The target is a bacterial protein of the N-acetyltransferase family. Its binding site combines an alanine-rich helix face, a largely hydrophobic pocket, and a loop in which two prolines flank a phenylalanine. The binder is a 63-residue minibinder with three helices.

Target sequence: MSAGPVIRCREDHLEAIRAIYNDAILHTTALYEYEPRSDETIHAWWRAKQQAGYPVLGVERADGTLAGFASWGPFRPFPAFKYSVEHSVYVAADSRGEGIGRRLLEAIVAEALRHEIHLLVGAIDATNAASLALHRALGFEHAGTIRGAGFKFGRWLDLEFWQRALPTPARPVDG

Starting binder: MRDPFFNFKDPEELEDFLKNLLIARFGKVGDDAPDKASEFIEEAEKKGKDLRSIAYQFMAEIQ

Modelled complex:
Amino acid sequence: MSAGPVIRCREDHLEAIRAIYNDAILHTTALYEYEPRSDETIHAWWRAKQQAGYPVLGVERADGTLAGFASWGPFRPFPAFKYSVEHSVYVAADSRGEGIGRRLLEAIVAEALRHEIHLLVGAIDATNAASLALHRALGFEHAGTIRGAGFKFGRWLDLEFWQRALPTPARPVDG
Amino acid sequence: MRDPFFNFKDPEELEDFLKNLLIARFGKVGDDAPDKASEFIEEAEKKGKDLRSIAYQFMAEIQ
């Protein structure tokens, strides 16, 4: 089945978003949590994204199922970092290897430009070769590795930070 | 340019945002979460902080 264009997610995508999040939590190191998220938690997450003005972008399959989604939040919660965001991209398990992650990350970069963002930061498990290769292919550069930062699945996790600076905003300001 | 985020219209919208952050980050929170968010906003407003600054301060405190 072919996938449609990158769109802004809607509230009726939240069941699929929860499923994608919980697969990542339970089975991968793409999320550094142990417990699956509840329906209440996902709805609170969605409402907070809307209230903050953060995008939630997605790709639907032809049958209407969600193949993946991407978003961002603050890089760090301090006003001097207002032009920096930490992005994330999640692809449904049955949709991997079809270029969905690339399309979502490209859309995140485009959205960041429209929002006058200066810096995108991705935090990626060092063993996630596909995500590392994707970020490098899209012009991100390695910013650092923090070894032994996490513990999951009975092993220590090394966390890599990858960044991409954008030419925006043209006139940044204090405050 | 101002950043495009945290443009709350009134303290009620900010309070709802703070409650959603607590639920989203910590899962289900206790029944007193609304009171704590409201108290936080009231104390910050007494010090003259605007709604955007209050959101940043709250996010830093629950980090």
């Amino acid at each position: 089945m072919s996938a449609g264009p990158v769109i802004r997610c809607r509230e009726d995508h939240l069941e699929a978003i929860r499923a994608i999040y919980n697969d990542a939590i339970l089975h991968t190191t793409a999320l550094y949590e142990y417990e699956p998220r509840s329906d209440e938690t996902i709805h609170a997450w969605w409402r907070a994204k809307q209230q903050a003005g953060y995008p939630v972008l997605g790709v639907e399959r032809a049958d209407g199922t969600l193949a993946g989604f991407a978003s961002w939040g603050p890089f760090r919660p301090f006003p001097a970092f207002k032009y920096s965001v930490e992005h994330s991209v999640y692809v449904a398990a049955d949709s991997r290897g079809e270029g969905i992650g690339r399309r979502l990350l490209e859309a995140i970069v485009a959205e960041a430009l429209r929002h006058e963002i200066h810096l995108l930061v991705g935090a990626i498990d060092a063993t996630n070769a596909a995500s590392l290769a994707l970020h490098r292919a899209l012009g991100f550069e390695h910013a650092g590795t923090i070894r032994g930062a996490g513990f999951k699945f009975g092993r220590w996790l090394d966390l890599e930070f990858w960044q991409r600076a954008l030419p925006t905003p043209a006139r940044p300001v204090d405050g | 340019m101002r950043d495009p985020f945290f443009n709350f219209k009134d303290p009620e919208e900010l309070e709802d945002f703070l409650k959603n952050l607590l639920i989203a980050r910590f899962g289900k929170v206790g029944d007193d979460a609304p009171d704590k968010a409201s108290e936080f906003i009231e104390e910050a407003e007494k010090k003259g902080k605007d709604l955007r600054s209050i959101a940043y301060q709250f996010m830093a405190e629950i980090q």

All structures here are computed, and every verdict on binding is a prediction drawn from a modeled interface rather than a measurement.

At the start, binder Phe5 sits in the pocket formed by target Gly53, Tyr54, Trp72, His115 and Ile117. Binder helix 1 follows the target helix from Glu40 to Ala52, while helix 3 covers target Pro77, Phe78 and Pro79. Each design is made from, and compared with, the current lead, meaning the best design so far.

## Design 1

The predicted outcome of K28M, V29K and I41V for engagement of the target is an improvement. In the loop after binder helix 1, Lys28 only grazes target Glu40, and Val29 has no stable partner. The mutations move the positive charge along by one residue, where Lys29 forms a salt bridge with Glu40. Met28 makes no lasting contact, nor does either residue at position 41 in helix 2. Elsewhere, binder Pro4 gains target Tyr83 and Ile117, and Phe5 gains Val85, though Met1 loses a backbone hydrogen bond. The salt bridge plausibly helps, but its effect is not isolated. All three mutations carry forward.

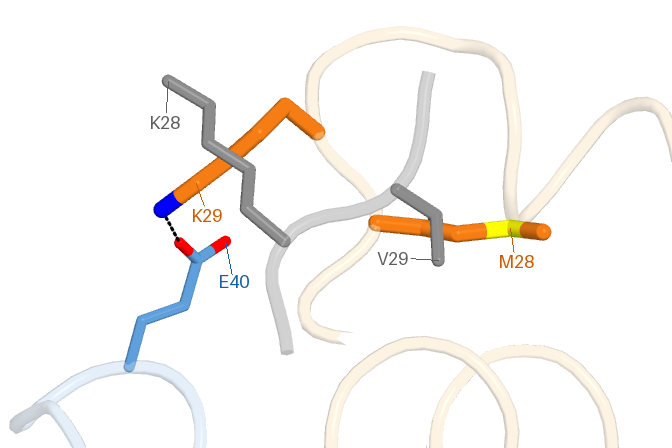
V29K and K28M near target Glu40, with old side chains in gray, new ones in orange and target residues in blue. Each close-up shows one of several predicted models, with close polar atoms joined by dashes; the discussion ignores those that don't recur across predictions.

## Design 2

F6Y with I23Q, against the current lead, gives weaker predicted binding. In the binder's N-terminal loop, Tyr6 keeps the packing of Phe6 against target Ala52 and Tyr54 and adds a hydrogen bond to Tyr54. In helix 1, Gln23 trades the packing of Ile23 against target Glu40 and Ala44 for a hydrogen bond to Arg47. Binder Pro4 and Asn20 also lose some packing. Polar groups must give up water to bond with each other, so the new bonds may not repay these losses.

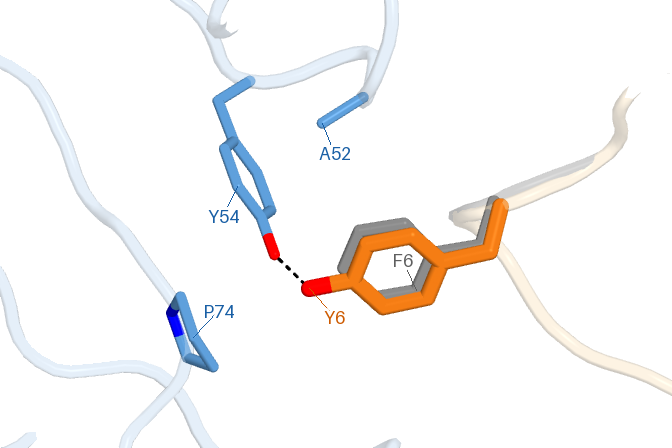
F6Y beside target Ala52, Tyr54 and Pro74.

## Design 3

The thing to know about Y56M and M59W is that together they weaken the modeled interaction. In binder helix 3, Tyr56 lies across target Pro77, Phe78 and Pro79, whereas Met56 meets Lys82 instead. Binder Met59 only brushes target Pro74 and Pro77, while the larger Trp59 reaches Ala48, Lys49, Ala52, Tyr54 and Pro74. Binder Pro4 and Phe5 lose the contacts gained in design 1. Aromatic rings stack well against proline, and the tryptophan's broad contact may not make up for losing that arrangement.

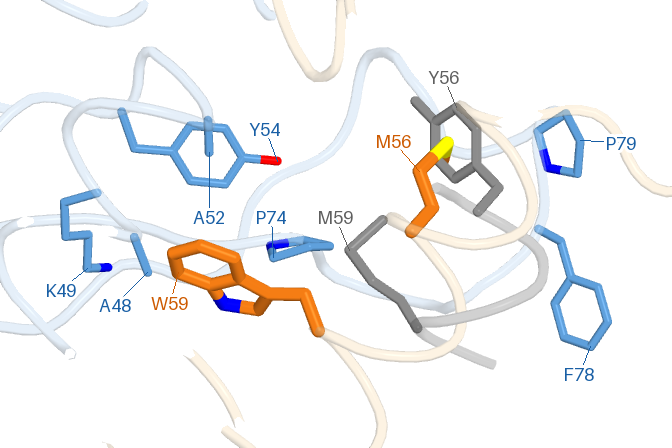
Y56M and M59W among target Ala48, Lys49, Ala52, Tyr54, Pro74, Phe78 and Pro79.

## Design 4

F17D, K29R and A60L leave the binder's predicted hold on the target far looser. This binder cannot be placed reliably, so we must reason from the current lead. There, binder Phe17 rests on target Ala48, Gln51 and Ala52, Lys29 pairs with Glu40, and Ala60 meets Phe78. Arginine keeps the charge at 29, but aspartate would bring a charge against a mostly nonpolar patch, and leucine may crowd Phe78.

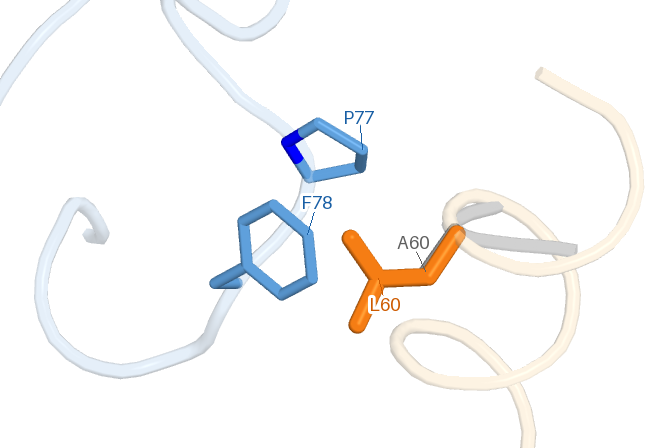
A60L, overlaid on the earlier design's pose, with target Pro77 and Phe78.

## Design 5

For F6I and E45L, the computed outcome is improved engagement. Binder Phe6 lies against target Ala52 and Tyr54, while the smaller Ile6 only skims Tyr54. Its neighbors gain contacts, Pro4 with target Lys82 and Phe5 with Ala52, so the loop perhaps settles more comfortably. Position 45 in helix 2 has no persistent target contact as glutamate or leucine, although an indirect contribution remains possible. Both mutations join the current lead.

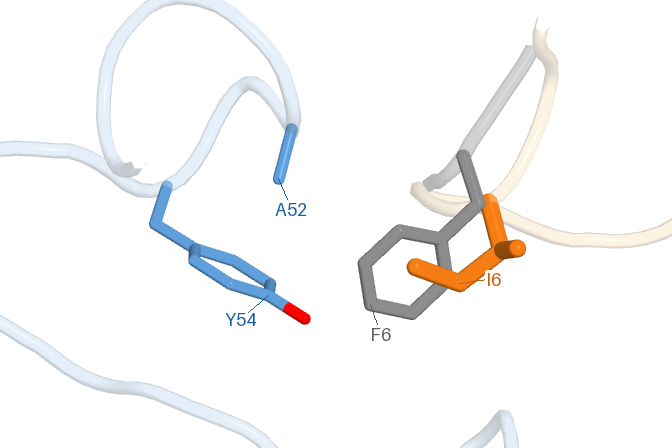
F6I next to target Ala52 and Tyr54.

## Design 6

Set against the current lead, R2K with I6Q is predicted to bind more weakly. Binder Arg2 lightly touches target Lys82, Tyr83 and Val173, and Lys2 keeps none of these contacts. Gln6 grazes target Gly175 where Ile6 grazes Tyr54. Binder Pro4 shifts from target Lys82 and Tyr83 to Tyr54, and Phe5 loses Ala52. A polar residue at 6 may unsettle this hydrophobic stretch of loop.

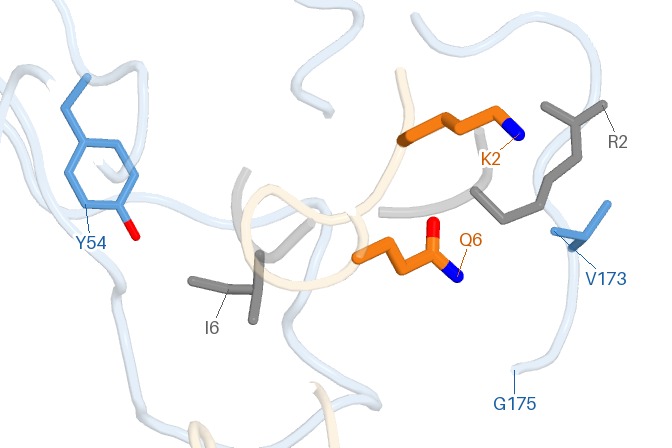
R2K and I6Q with target Tyr54, Val173 and Gly175.

## Design 7

The point about I6Q and G30S is that they greatly weaken the predicted interaction. Unlike glycine, binder Ser30 hydrogen-bonds to target Glu40, through both backbone and side chain. Gln6, however, has no stable contact, and binder Pro4 again leaves target Lys82 and Tyr83, now for Ala52 and Tyr54, while Phe5 loses Ala52. The repeated shift casts suspicion on I6Q, but the contacts do not explain why this loss is larger.

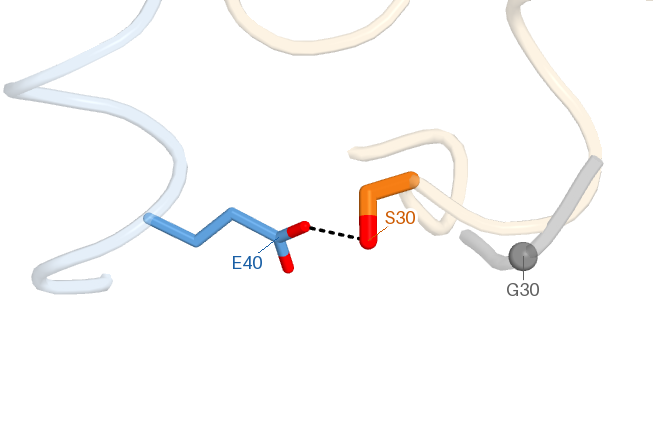
G30S beside target Glu40.

## Design 8

K29R, Y56F and Q63I leave the modeled hold much looser. No trustworthy pose emerges. In the current lead, binder Lys29 pairs with target Glu40, Tyr56 covers Pro77 through Pro79, and the terminal Gln63 leans on Pro77. Phenylalanine lacks only the tyrosine hydroxyl and arginine preserves the charge, while isoleucine replaces an amide with a branched hydrocarbon. The contacts do not reveal which change matters.

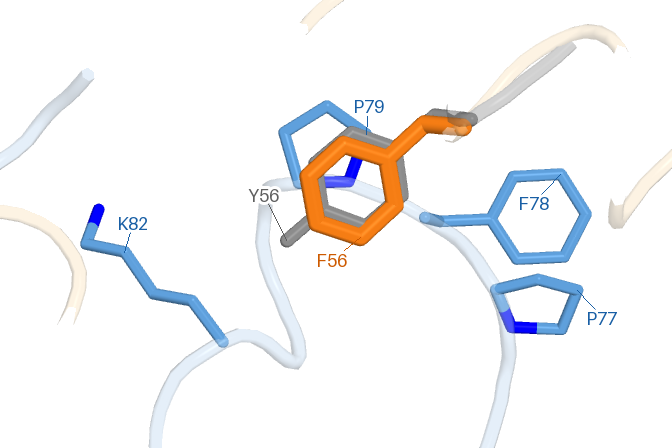
Y56F with target Pro77, Phe78, Pro79 and Lys82.

## Design 9

The outcome of E15K and E43K for predicted engagement is a loss. Binder positions 15, in helix 1, and 43, in helix 2, have no lasting target contact before or after, so contacts offer no explanation. Two charge reversals could alter long-range electrostatics or the stability of the binder's own helices.

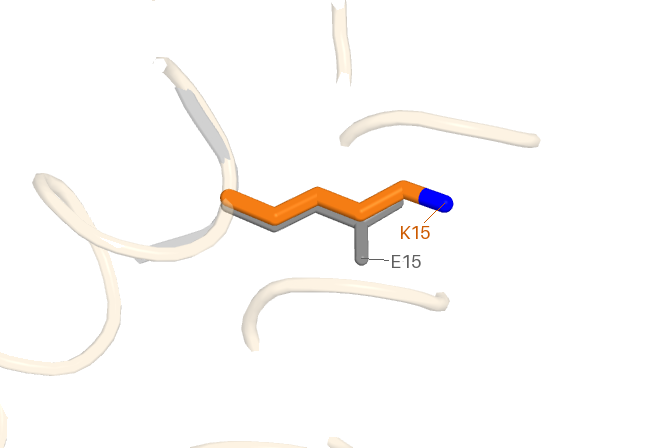
E15K, with no target residue close enough to draw.

## Design 10

D3E, P4R and K29S, compared with the current lead, give far weaker computed binding. Binder Glu3 loses the contact of Asp3 with target Lys82. Pro4 nestles against target Lys82, Tyr83 and Ile117, whereas Arg4 merely brushes Val173. Ser29 gives up the salt bridge to target Glu40. Proline also restrains the backbone, so the loss may reflect a floppier loop as well as missing contacts.

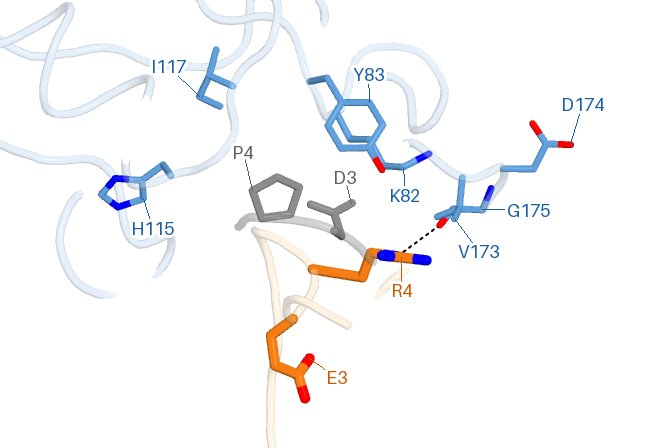
P4R and D3E with target residues including Lys82, Tyr83, Ile117 and Val173.

## Design 11

What to know about N20Q, M59L and A60I is that they sharply weaken the expected interaction. The new placement is uncertain. In the current lead, binder Asn20 fits against target Ala44, Arg47 and Ala48 and hydrogen-bonds to Arg47 and Gln51, so glutamine's extra methylene could misplace the amide. In helix 3, Met59 skims target Pro77 and Ala60 meets Phe78, where branched side chains may fit poorly.

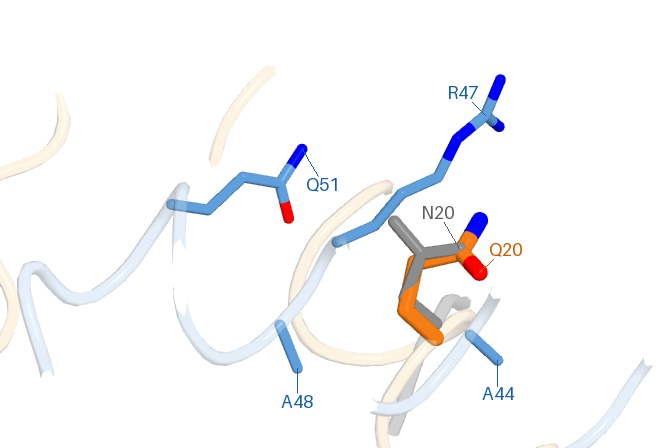
N20Q among target Ala44, Arg47, Ala48 and Gln51.

## Design 12

R52G and A60L leave the predicted grip far looser, with no dependable pose. In the current lead, binder Arg52 hydrogen-bonds to the backbone of target Gly175, despite lying near the like-charged Lys82. Glycine would relieve that repulsion, but it removes the bonding side chain and tends to destabilize helices. Leucine at 60 may again be too bulky for target Phe78.

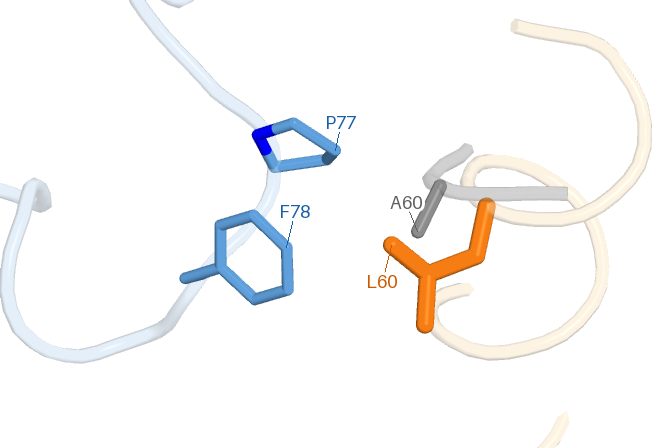
A60L beside target Pro77 and Phe78.

## Design 13

The computed outcome of R2K and E43K is essentially no change in engagement, and the current lead stays. Binder Lys2 drops the faint contacts of Arg2 with target Lys82, Tyr83 and Val173, and position 43 still has no partner on the target. Unless their effects cancel, both mutations seem tolerated, which points toward I6Q in design 6 and E15K in design 9 as the likelier liabilities.

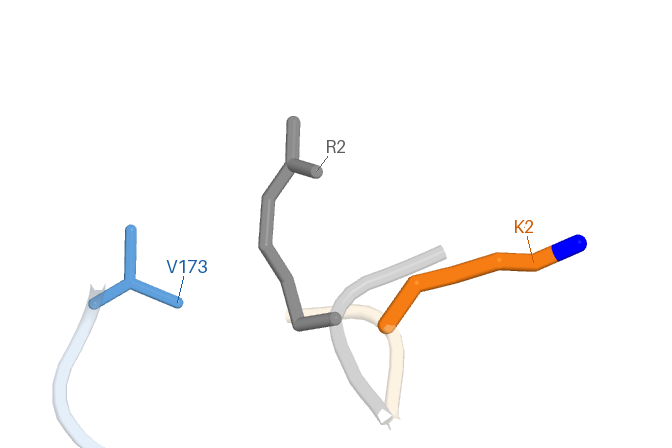
R2K near target Val173.

## Design 14

F8Y with R52G, versus the current lead, is far weaker in predicted binding. The complex is too uncertain for new contacts to be read. Binder Phe8, in the N-terminal loop, only grazes target Gln51, while Arg52 supplies the hydrogen bond to Gly175. A second large loss involving R52G suggests that the arginine, or its support of helix 3, matters, though neither design tests it alone.

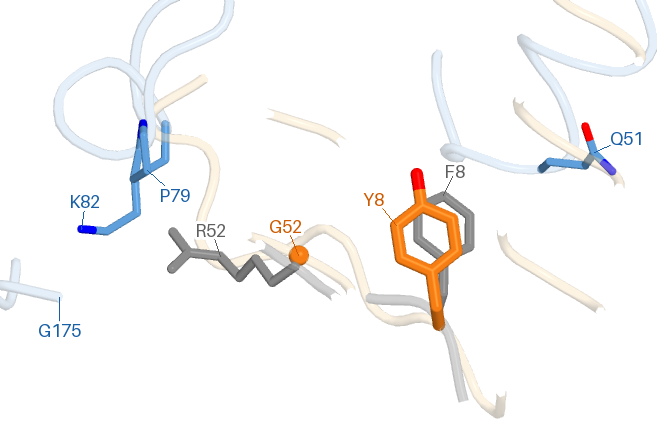
R52G and F8Y, overlaid on the earlier design's pose, with target Gln51, Pro79, Lys82 and Gly175.

## Design 15

The thing to note about N20L and Y56V is that they greatly weaken the modeled interaction. No reliable arrangement is found. Leucine is close to binder Asn20 in size but cannot make its hydrogen bonds to target Arg47 and Gln51. Valine is probably too short to span target Pro77 through Pro79 as Tyr56 does, so both contacting helices may lose support at once.

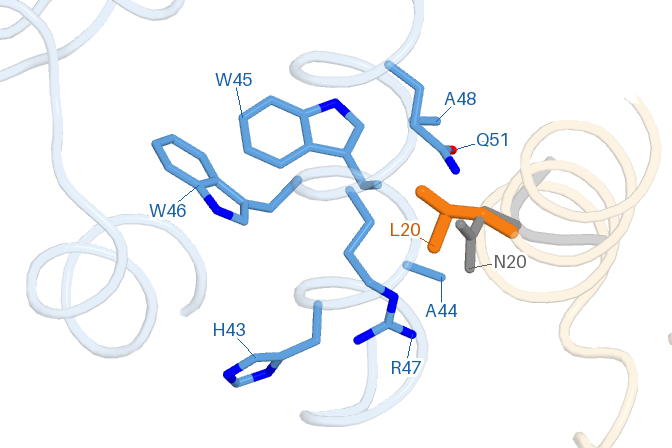
N20L, overlaid on the earlier design's pose, with target residues including Ala44, Arg47, Ala48 and Gln51.

## Design 16

E13Q and E39K leave the binder's predicted hold tighter. Neither position 13 in helix 1 nor position 39 in helix 2 steadily touches the target, before or after, so direct contacts do not explain the gain. Electrostatics may contribute, but design 9 also makes the binder less negative and fares worse, so any such effect would depend on where the charges sit. Both mutations carry forward.

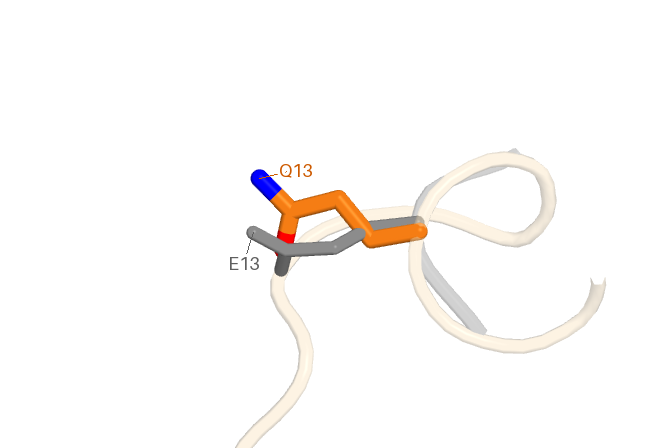
E13Q, with no target residue near enough to be shown.

## Design 17

For F5K, F17I and A60F, the expected outcome is a large loss of engagement, without a credible pose. Binder Phe5 occupies the pocket around target Tyr54, Trp72 and Ile117, where burying a lysine's charge would probably be costly. Ile17 lacks the flat ring that Phe17 lays over target Ala48, Gln51 and Ala52, and Phe60 needs much more room than alanine beside target Phe78.

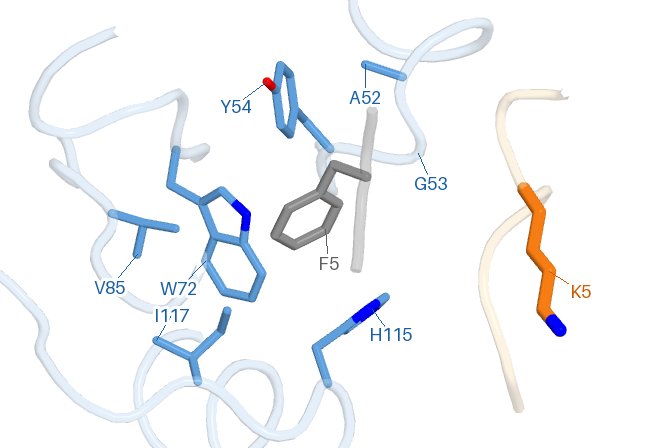
F5K, overlaid on the earlier design's pose, with target residues including Tyr54, Trp72, His115 and Ile117.

## Design 18

R2N, Y56A and A60L, against the current lead, give much weaker predicted binding. The binder's position is unresolved. Arg2 has no stable target contact in the current lead, so helix 3 is the likelier source of the loss. Alanine removes the ring covering target Pro77 through Pro79, while leucine adds bulk against Phe78.

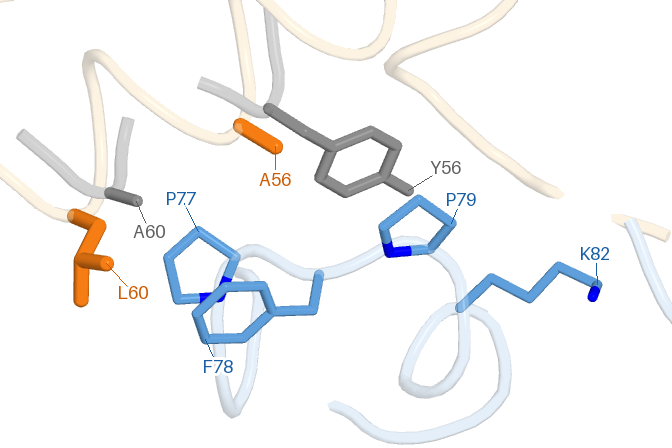
Y56A and A60L with target Pro77, Phe78, Pro79 and Lys82.

## Design 19

The point about D3Y, D16L and N20I is that they severely weaken the computed interaction. No pose can be trusted. In the current lead, binder Asp3 only brushes target Lys82, but Asp16 hydrogen-bonds to Gln51, and Asn20 to both Arg47 and Gln51. Hydrocarbon side chains at 16 and 20 would plausibly cover these polar target groups without satisfying them.

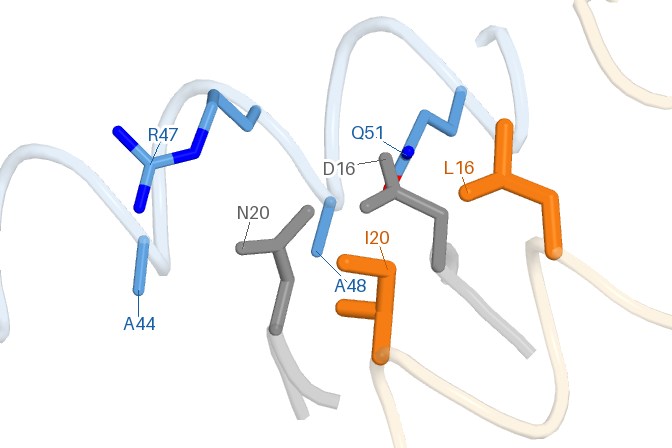
N20I and D16L, overlaid on the earlier design's pose, with target Ala44, Arg47, Ala48 and Gln51.

## What the predictions favor

The best design overall is design 16, which carries F6I, E13Q, K28M, V29K, E39K, I41V and E45L. It is predicted to bind far better than the starting binder, and its interface is modeled with confidence.

Final binder: MRDPFINFKDPEQLEDFLKNLLIARFGMKGDDAPDKASKFVEEALKKGKDLRSIAYQFMAEIQ

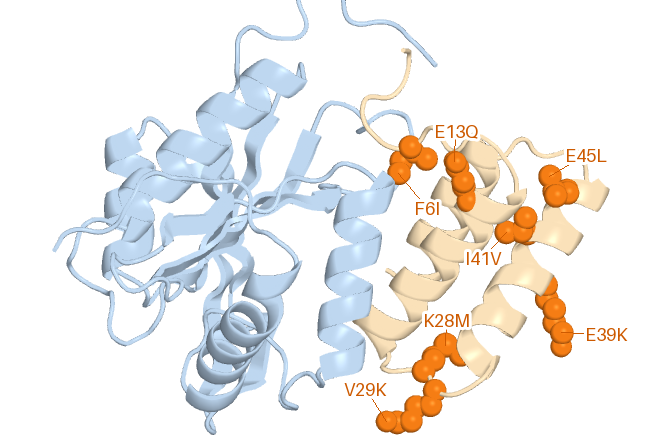
The whole final complex, with the target in pale blue, the binder in pale orange and side chains that differ from the start as orange spheres.

The predictions favor keeping the central contacts and adjusting the residues around them. None of the mutated residues is among the main final contacts, not even Lys29, whose salt bridge appears in earlier leads. Because mutations come in groups, preferences at single positions remain inferences.

At the pocket, the favored binder has a rigid Pro4 against target Lys82 and Tyr83, an aromatic Phe5 among Tyr54, Trp72, His115 and Ile117, and a nonpolar residue at 6. Along the target helix, it uses Phe17, Ile23 and Ala24 for hydrophobic packing, with the short polar Asp16 and Asn20 bonding to target Gln51, and Asn20 also to Arg47. Over the target's proline-rich loop, it keeps an aromatic Tyr56 and a small Ala60, supported by Met59 and Gln63, while Arg52 reaches the backbone of target Gly175.

The predictions disfavor charge at binder positions 4, 5 and 17, glutamine at 6, hydrocarbons at 16 and 20, glycine at 52, replacement of Tyr56, and added bulk at 60. They also argue against giving up established packing for an extra hydrogen bond.